The target is the antitoxin epsilon/PezA domain-containing protein from Enterococcus.

Target sequence: MDYKIDYELTAKIEIINEFSYGIYNRLLNYILNNGIDKNGSNLYSAILSTLRRMLSIDLFSYNRGELDKMLIYWKNMNQYINEITDKVKTQPV

Starting nanobody, numbered sequentially along the chain: EVQLVESGGGLVQPGRSLTLSCAASGFTSSLSITGWYRQAPGKQRELVAAILVPLIHYIDSVRGRFTISRDNAKNSIYLQMNSLRPEDTALYYCARLSRSSPSDPDELYWGQGTQVTVSS

Predicted starting complex, target first:
């Protein structure tokens, strides 16, 4: 049985999923483990609800150019979420 | 030294449009959760919209009428408010999450607010 697999497209989708699920879990754990006042929690919860909705999107319906843009945005988001959720004591220069 | 400055409020008739601006300064990262809140007389302050690119959230009562956007070059966010209704009358606040040091929890910083009044 023959079928076509676009391995480059599939690899991009896997990377996007790794970032988006990782971001969702990290933000959720941050909220659960940190005391943030009510209004600050609203901003995180609003973003978290949007993330949850985006995790249900069918990435296979998107073309390569759209996925490339998504990958850039998710990489930047991952860097930010890591910075705001990671209590780094000391970092080498 | 961190500062948020809102502008663009005013008195407008129902059905008209306004654009609110929020200029930020003194923050260490351009990638932060920022949002618009509003407070009507006698009511609690409520979230209107939040942004952390590419993620955008709106409350149901403004979805389709309001648009939040960001200009990284100007370190500013905007709220385009179309089809304004009397119930949108409120003091609108820009808010941004930031921390003073890596070991501190995030704090929510506020501007002084800009008044939007929708009336005949």
């Amino acid at each position: 049985m023959d079928y076509k697999i676009d391995y480059e497209l599939t690899a991009k989708i896997e990377i996007i999923n790794e970032f988006s699920y990782g971001i969702y879990n990290r933000l959720l754990n941050y909220i659960l483990n940190n005391g943030i006042d009510k209004n600050g929690s609203n901003l995180y919860s609003a973003i978290l609800s949007t993330l949850r909705r985006m995790l249900s999107i069918d990435l296979f319906s998107y073309n390569r150019g759209e996925l490339d843009k998504m990958l850039i945005y998710w990489k930047n988001m991952n860097q930010y979420i890591n910075e705001i959720t990671d209590k780094v004591k000391t970092q080498p220069v | 030294e961190v500062q948020l400055v809102e502008s663009g409020g005013g008195l407008v008739q129902p059905g008209r449009s306004l654009t609110l601006s929020c200029a930020a300064s003194g923050f260490t990262s351009s990638l932060s959760i920022t949002g618009w809140y509003r407070q009507a007389p006698g009511k609690q302050r409520e979230l209107v919209a939040a942004i952390l690119v590419p993620l955008i959230h709106y409350i149901d009562s403004v979805r389709g009428r309001f648009t939040i956007s960001r200009d990284n070059a100007k370190n500013s966010i905007y709220l385009q408010m179309n089809s304004l209704r009397p119930e949108d009358t409120a003091l609108y606040y820009c808010a941004r999450l930031s921390r003073s040091s890596p070991s501190d929890p995030d704090e929510l910083y506020w501007g002084q607010g800009t008044q939007v009044t929708v009336s005949s």

All structures and outcomes here are computed, so statements about binding describe the predicted quality of an interface and rest on no experiment.

The first variant combines Gly35→Ser in CDR1 with Leu55→Ser and Ile56→Leu in CDR2, and ranks far worse than the starting design. Originally, Leu55 lies against the target's Ile47, Thr50, Leu51 and Met77, the backbone of Ile56 hydrogen-bonds to that threonine, and Gly35 only grazes target Leu43. The variant cannot be placed reliably on the target. Putting a small polar serine into a largely hydrophobic patch is a plausible cause, although the other changes may contribute.

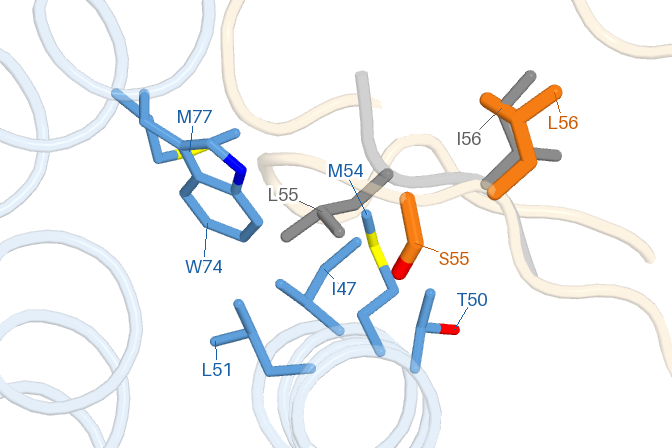
Leu55→Ser and Ile56→Leu laid onto the earlier pose near target Ile47, Thr50, Leu51 and Met77, with old side chains gray, new ones orange and target residues blue. The close-ups each come from a single predicted structure, whose polar contacts are dashed; some don't hold up in repeat predictions, and the text doesn't count them.

Arg99→Phe in CDR3 is also predicted to bind far worse than the start. The arginine donates hydrogen bonds to the target backbone at Glu83 and Ile84. Phenylalanine has no side-chain donor, which may explain why no dependable binding mode emerges.

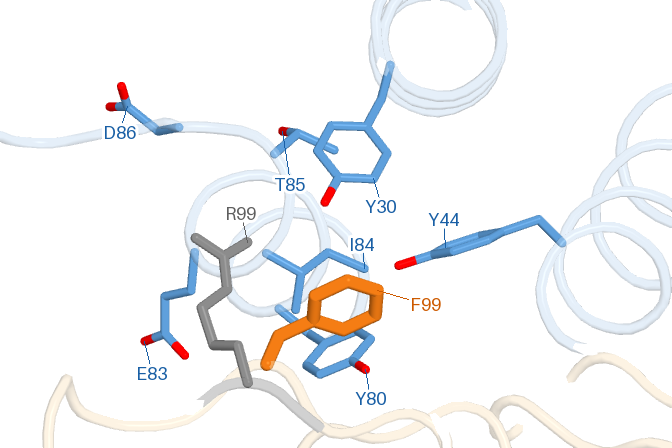
Arg99→Phe laid onto the earlier pose, near target Tyr30, Glu83 and Ile84.

With Leu31→Asp in CDR1, the design ranks worse than the start. Leucine rests on the target's Tyr80, whereas the aspartate variant has an uncertain pose. A short, charged side chain is probably a poor partner for that aromatic surface.

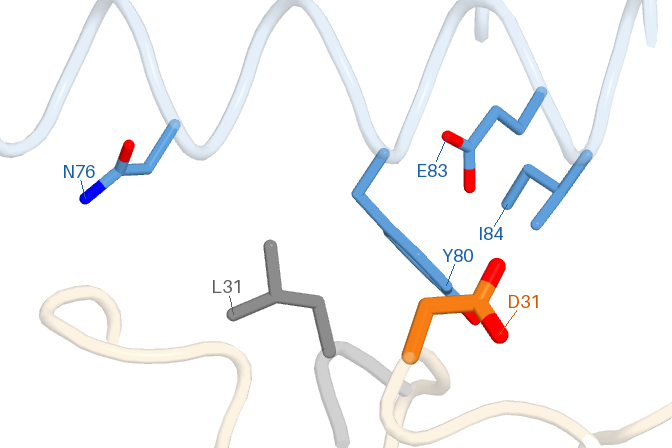
Leu31→Asp laid onto the earlier pose, beside target Tyr80, Glu83 and Ile84.

Leu31→Trp, at the same position, leaves the ranking about level. Tryptophan keeps the contact with target Tyr80 and extends to Ile84, while the binder's framework Tyr37 loses touch with target Asn39. The site appears to accept a larger hydrophobic group without rewarding it, and the starting design is retained.

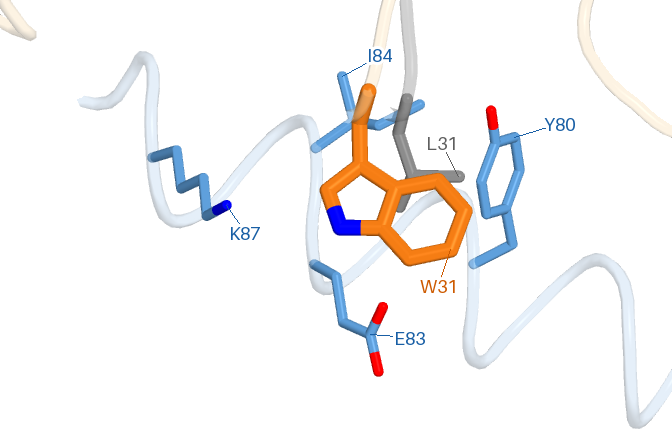
Leu31→Trp near target Tyr80 and Ile84, with the old binder laid onto the new pose.

Predicted binding is worse than the start after Leu108→Tyr in CDR3. Leucine sits against the target's Asn39, and the longer, more rigid tyrosine may not fit there. The variant's placement is too uncertain to confirm this.

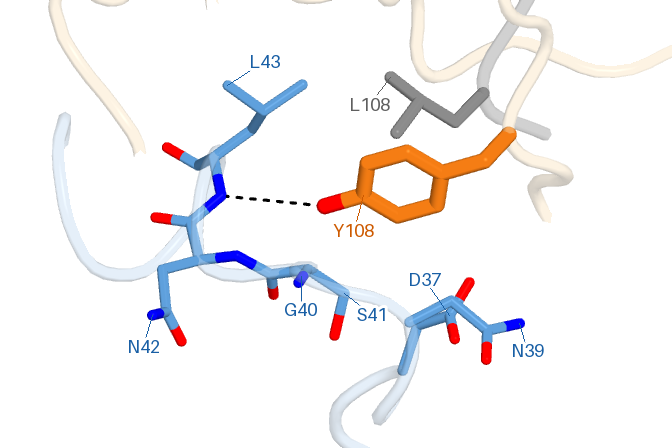
Leu108→Tyr beside target Asn39, Gly40 and Leu43.

Asp106→Glu in CDR3 ranks better and gives the best design so far. Glutamate preserves the hydrogen bond to target Tyr44 and also lies against target Tyr30. Elsewhere, binder Arg99 gains a hydrogen bond to that same Tyr30 and binder Leu47 meets target Asn42, although binder Tyr37 leaves target Asn39. The charge is unchanged, so the benefit probably comes from the reach of the extra methylene group.

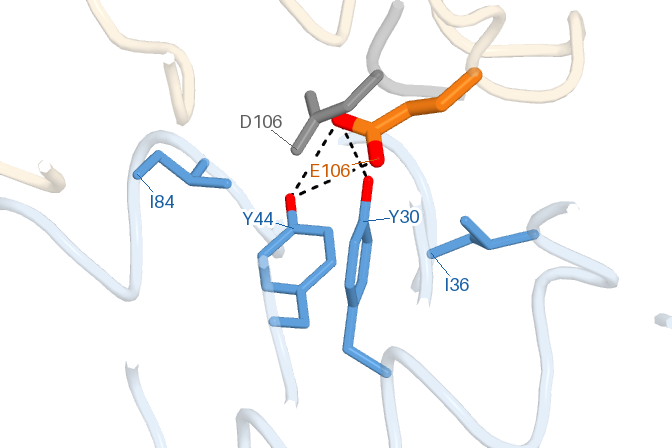
Asp106→Glu with target Tyr30 and Tyr44.

Adding Ile33→Val in CDR1 and Leu97→Val in CDR3 to this design makes little difference to its rank. Both side chains shrink and keep contact with target Tyr44, but position 33 gives up target Ile47 and position 97 gives up target Leu43. Binder Leu108 meanwhile picks up target Gly40. This hydrophobic patch seems to tolerate modest trimming, but the pair is not carried forward.

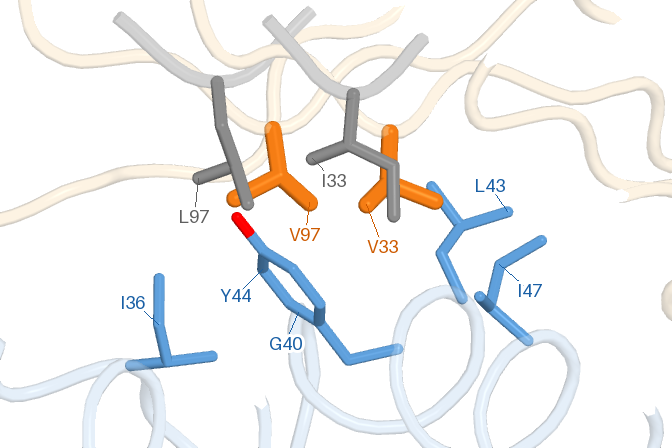
Ile33→Val and Leu97→Val around target Gly40, Leu43, Tyr44 and Ile47.

The CDR2 change Pro54→Tyr ranks far worse than the best design so far. Proline nestles against the target's Tyr73 and Met77, and with tyrosine no convincing complex is predicted. The bulky ring may be hard to accommodate, or it may alter the shape of the loop.

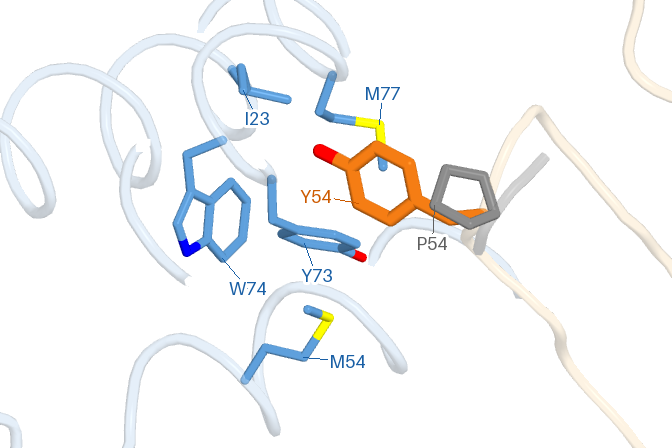
Pro54→Tyr laid onto the earlier pose, near target Tyr73, Trp74 and Met77.

Pro54→Glu, together with Pro105→Arg in CDR3, is predicted to bind better, and both changes are kept. Glu54 retains the contacts with target Tyr73 and Met77, so proline is not required there. Pro105 had no stable partner, whereas Arg105 rests on the target's loop residue Gly35 and hydrogen-bonds to its backbone. Binder Leu31, Leu52 and Val53 gain contacts with target Ile84, Leu27 and Met77, respectively, while binder Leu47 loses target Asn42. The new hold on the loop is an attractive explanation, but neither change is tested alone.

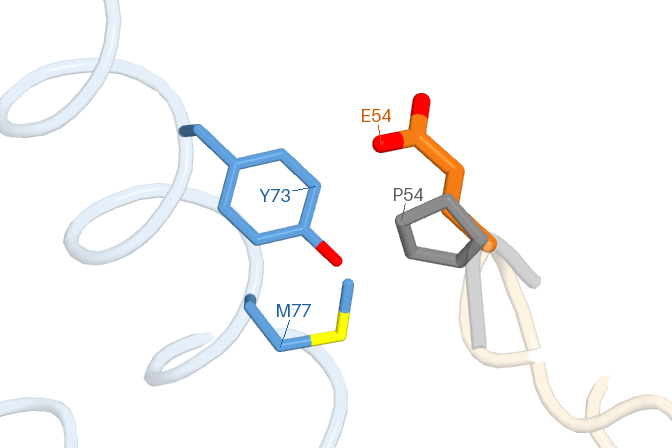
Pro54→Glu beside target Tyr73 and Met77.

A variant carrying Ile56→Gln and Glu106→Arg ranks worse than this improved design. Position 56 keeps its hydrogen bond to target Thr50, as it uses the binder's backbone. Arg106 still engages target Tyr30 and reaches the backbone of target Ile84, but the bond to target Tyr44 disappears. Binder Arg99 also loses its bond to Tyr30, and binder Leu97 and Arg105 no longer press against target Gly40 and Gly35. The charge reversal may therefore unsettle much of CDR3.

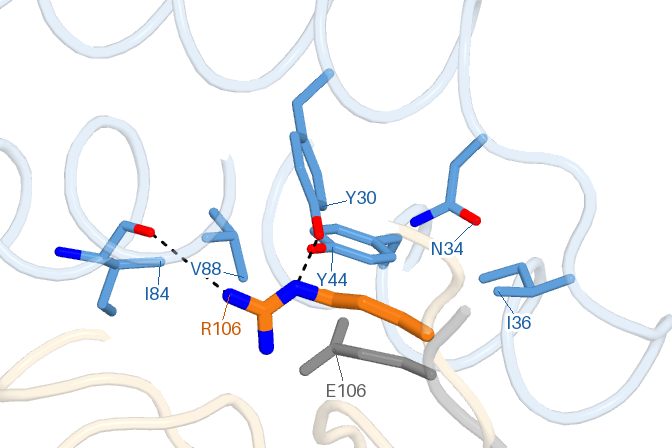
Glu106→Arg among target Tyr30, Tyr44 and Ile84.

Introducing Leu55→Arg and Ile56→Asp makes predicted binding far worse. In the best design so far, Leu55 contacts the target's Ile47, Leu51 and Met77, next to the backbone bond from Ile56 to target Thr50. The variant has no trustworthy pose. Burying a charge among nonpolar residues would be costly, though the aspartate's share of the loss is unknown.

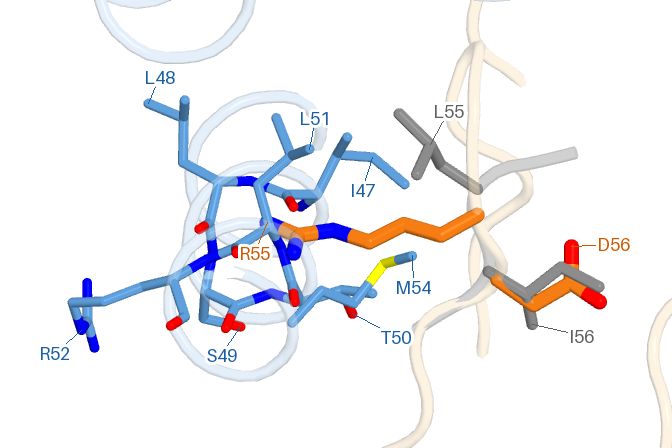
Leu55→Arg and Ile56→Asp laid onto the earlier pose, near target Ile47, Thr50 and Leu51.

Glu54→Met with Arg105→Lys ranks on a par with the best design so far and is not adopted. Methionine keeps the contacts with target Tyr73 and Met77, and its backbone adds a hydrogen bond to the tyrosine. Lysine stays against target Gly35 but loses the hydrogen bond, while binder His57 gains one to target Thr50. These gains and losses may roughly cancel.

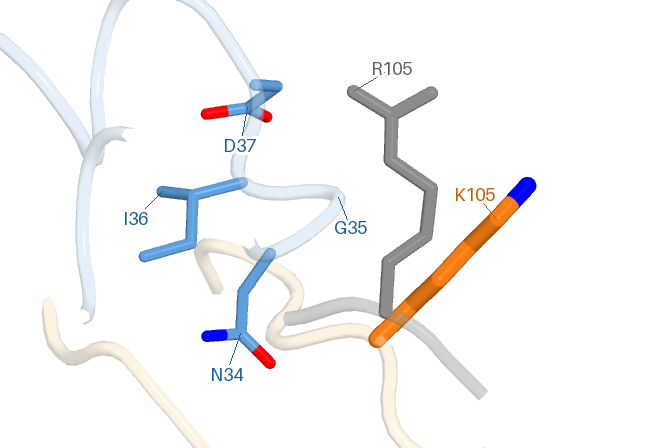
Arg105→Lys beside target Asn34, Gly35 and Ile36.

The CDR3 pair Arg105→Pro and Glu107→Tyr ranks far worse. Proline cannot donate arginine's hydrogen bond and only brushes target Gly35. Tyr107, replacing a residue with no consistent contact, scarcely reaches target Asp37. Packing is also lost between binder Leu52 and target Ile84, and between binder Glu106 and target Tyr30. Because earlier designs accommodate Pro105, the tyrosine may account for part of this large drop.

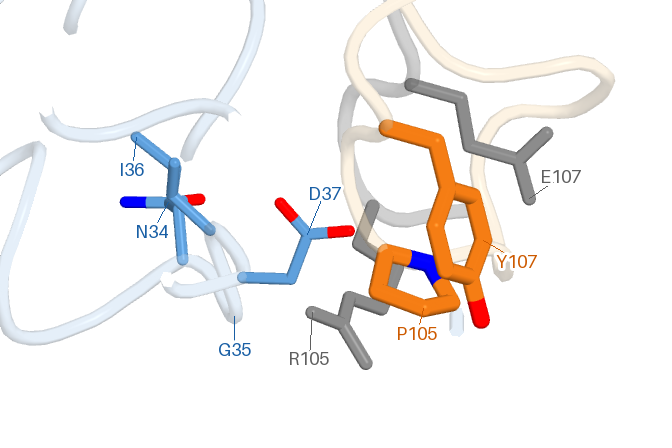
Arg105→Pro and Glu107→Tyr near target Gly35 and Asp37.

Val53→Ile, Glu54→Asn and Glu106→Asp together are predicted to bind worse. Ile53 touches target Met77 and Tyr80 just as valine does, but Asn54 keeps target Tyr73 and loses Met77. Asp106 hydrogen-bonds to target Tyr30 and Tyr44 without glutamate's packing against Tyr30. Binder Leu31, Ala50 and Leu52 also lose hydrophobic contacts. The result fits the earlier preference for glutamate at 106, without isolating it.

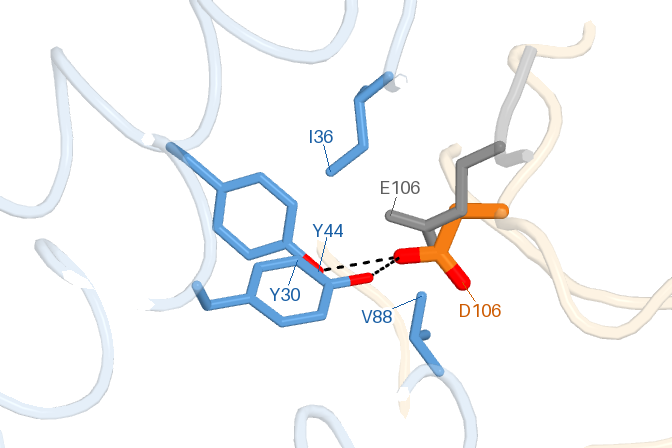
Glu106→Asp with target Tyr30 and Tyr44.

In CDR1, the combination of Ser30→Arg, Leu31→Ile and Ile33→Val ranks better and becomes the best design so far. Serine had no lasting contact, whereas Arg30 forms a salt bridge with target Glu83. Ile31 spans target Tyr80, Glu83 and Ile84, where leucine in the preceding design met only Ile84. Val33 preserves the contacts with target Leu43, Tyr44 and Ile47. Binder Leu52 loses target Leu27, and binder His57 loses a hydrogen bond to the backbone of target Ala46. Fuller engagement of the helix around Glu83 plausibly outweighs these losses, although no single change can be credited.

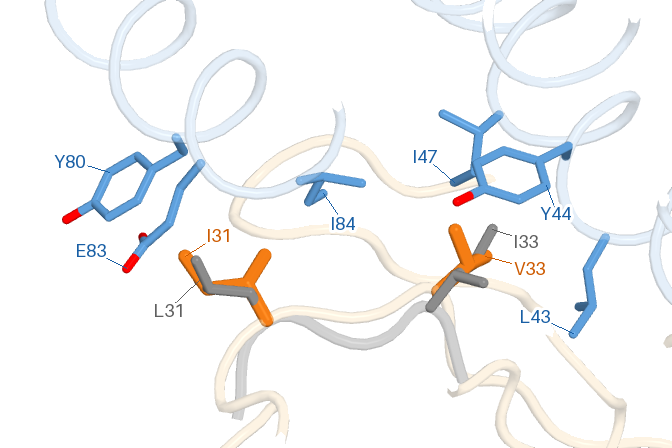
Leu31→Ile and Ile33→Val with target Leu43, Tyr44, Ile47, Tyr80, Glu83 and Ile84.

Against this design, Val53→Tyr, Leu55→Trp and Ile56→Asp rank worse. Tyr53 trades target Met77 for Ile84 and bonds to the backbone of target Tyr80. Trp55 keeps leucine's partners, adds target Met54, Trp74 and Ile81, and hydrogen-bonds to target Tyr73. Asp56 maintains the backbone bond to target Thr50, while binder Ile31 loses target Tyr80. The contacts, broader overall, do not explain the decline.

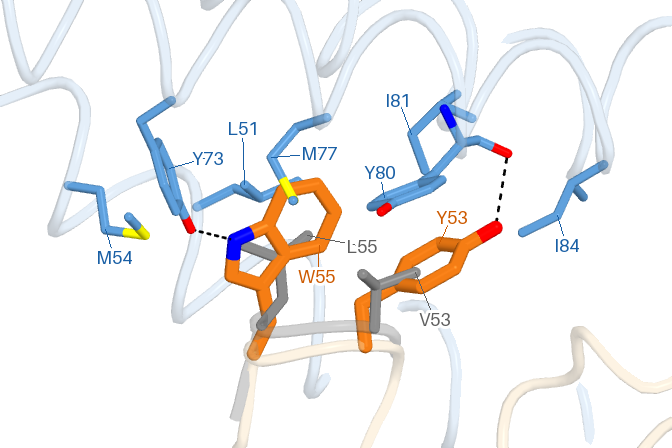
Val53→Tyr and Leu55→Trp among target Leu51, Tyr73, Met77, Tyr80 and Ile84.

With Pro102→His and Glu106→Lys in CDR3, the nanobody is predicted to bind far worse than the best design so far. Neither residue at 102 has a persistent target contact. Lys106 still engages target Tyr30 but abandons target Tyr44. The salt bridge from binder Arg30 and the bond from binder Arg99 to target Tyr30 also vanish, although binder Leu52 and His57 recover their earlier contacts. The resemblance to the Arg106 variant suggests that positive charge suits this position poorly, though both variants include another change.

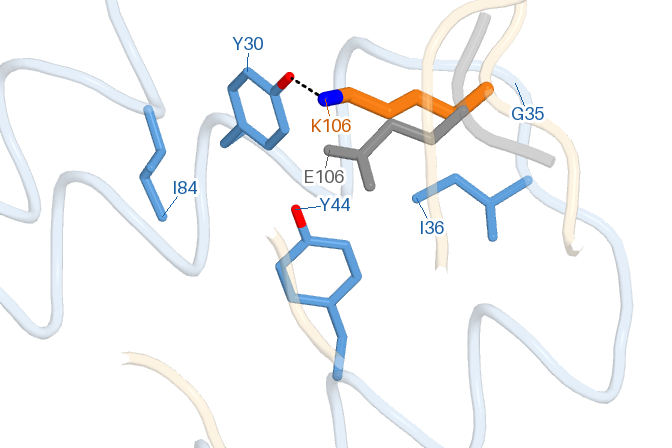
Glu106→Lys near target Tyr30, Ile36 and Tyr44.

The best design overall carries Ser30→Arg, Leu31→Ile, Ile33→Val, Pro54→Glu, Pro105→Arg and Asp106→Glu. It ranks far better than the start, and its interface is predicted with moderate confidence.

Final sequence: EVQLVESGGGLVQPGRSLTLSCAASGFTSRISVTGWYRQAPGKQRELVAAILVELIHYIDSVRGRFTISRDNAKNSIYLQMNSLRPEDTALYYCARLSRSSPSDREELYWGQGTQVTVSS

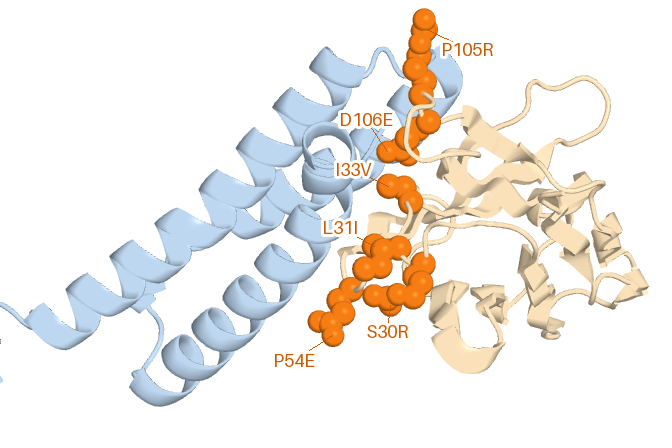
The whole final complex, with the target pale blue, the binder pale orange and side chains that differ from the start shown as orange spheres.

For this target, the predictions favor a binder that covers the helices with moderately sized hydrophobic side chains. Binder Val33 and Leu97 lie over target Leu43 and Tyr44, while Leu55 meets target Ile47, Leu51 and Met77. Binder Ile31, Leu52 and Val53 cover the target helix from Met77 to Ile84, and Leu108 rests on target Asn39.

Around this core, the predictions favor polar groups with sufficient reach. The clearest case is glutamate at 106, bonded to target Tyr30 and Tyr44, with arginine retained at 99 as a hydrogen-bond donor. Arginine at 30, facing target Glu83, and arginine or lysine at 105, beside target Gly35, are supported only in combination with other changes. Position 54 accommodates proline, glutamate or methionine, and position 56 holds target Thr50 through its backbone.

Single changes argue against aspartate at 31, tyrosine at 54 or 108, and phenylalanine at 99. Combined changes also caution against serine or arginine at 55 and a positive charge at 106. Extra bulk is no assurance of better predicted binding, even when it touches more of the target.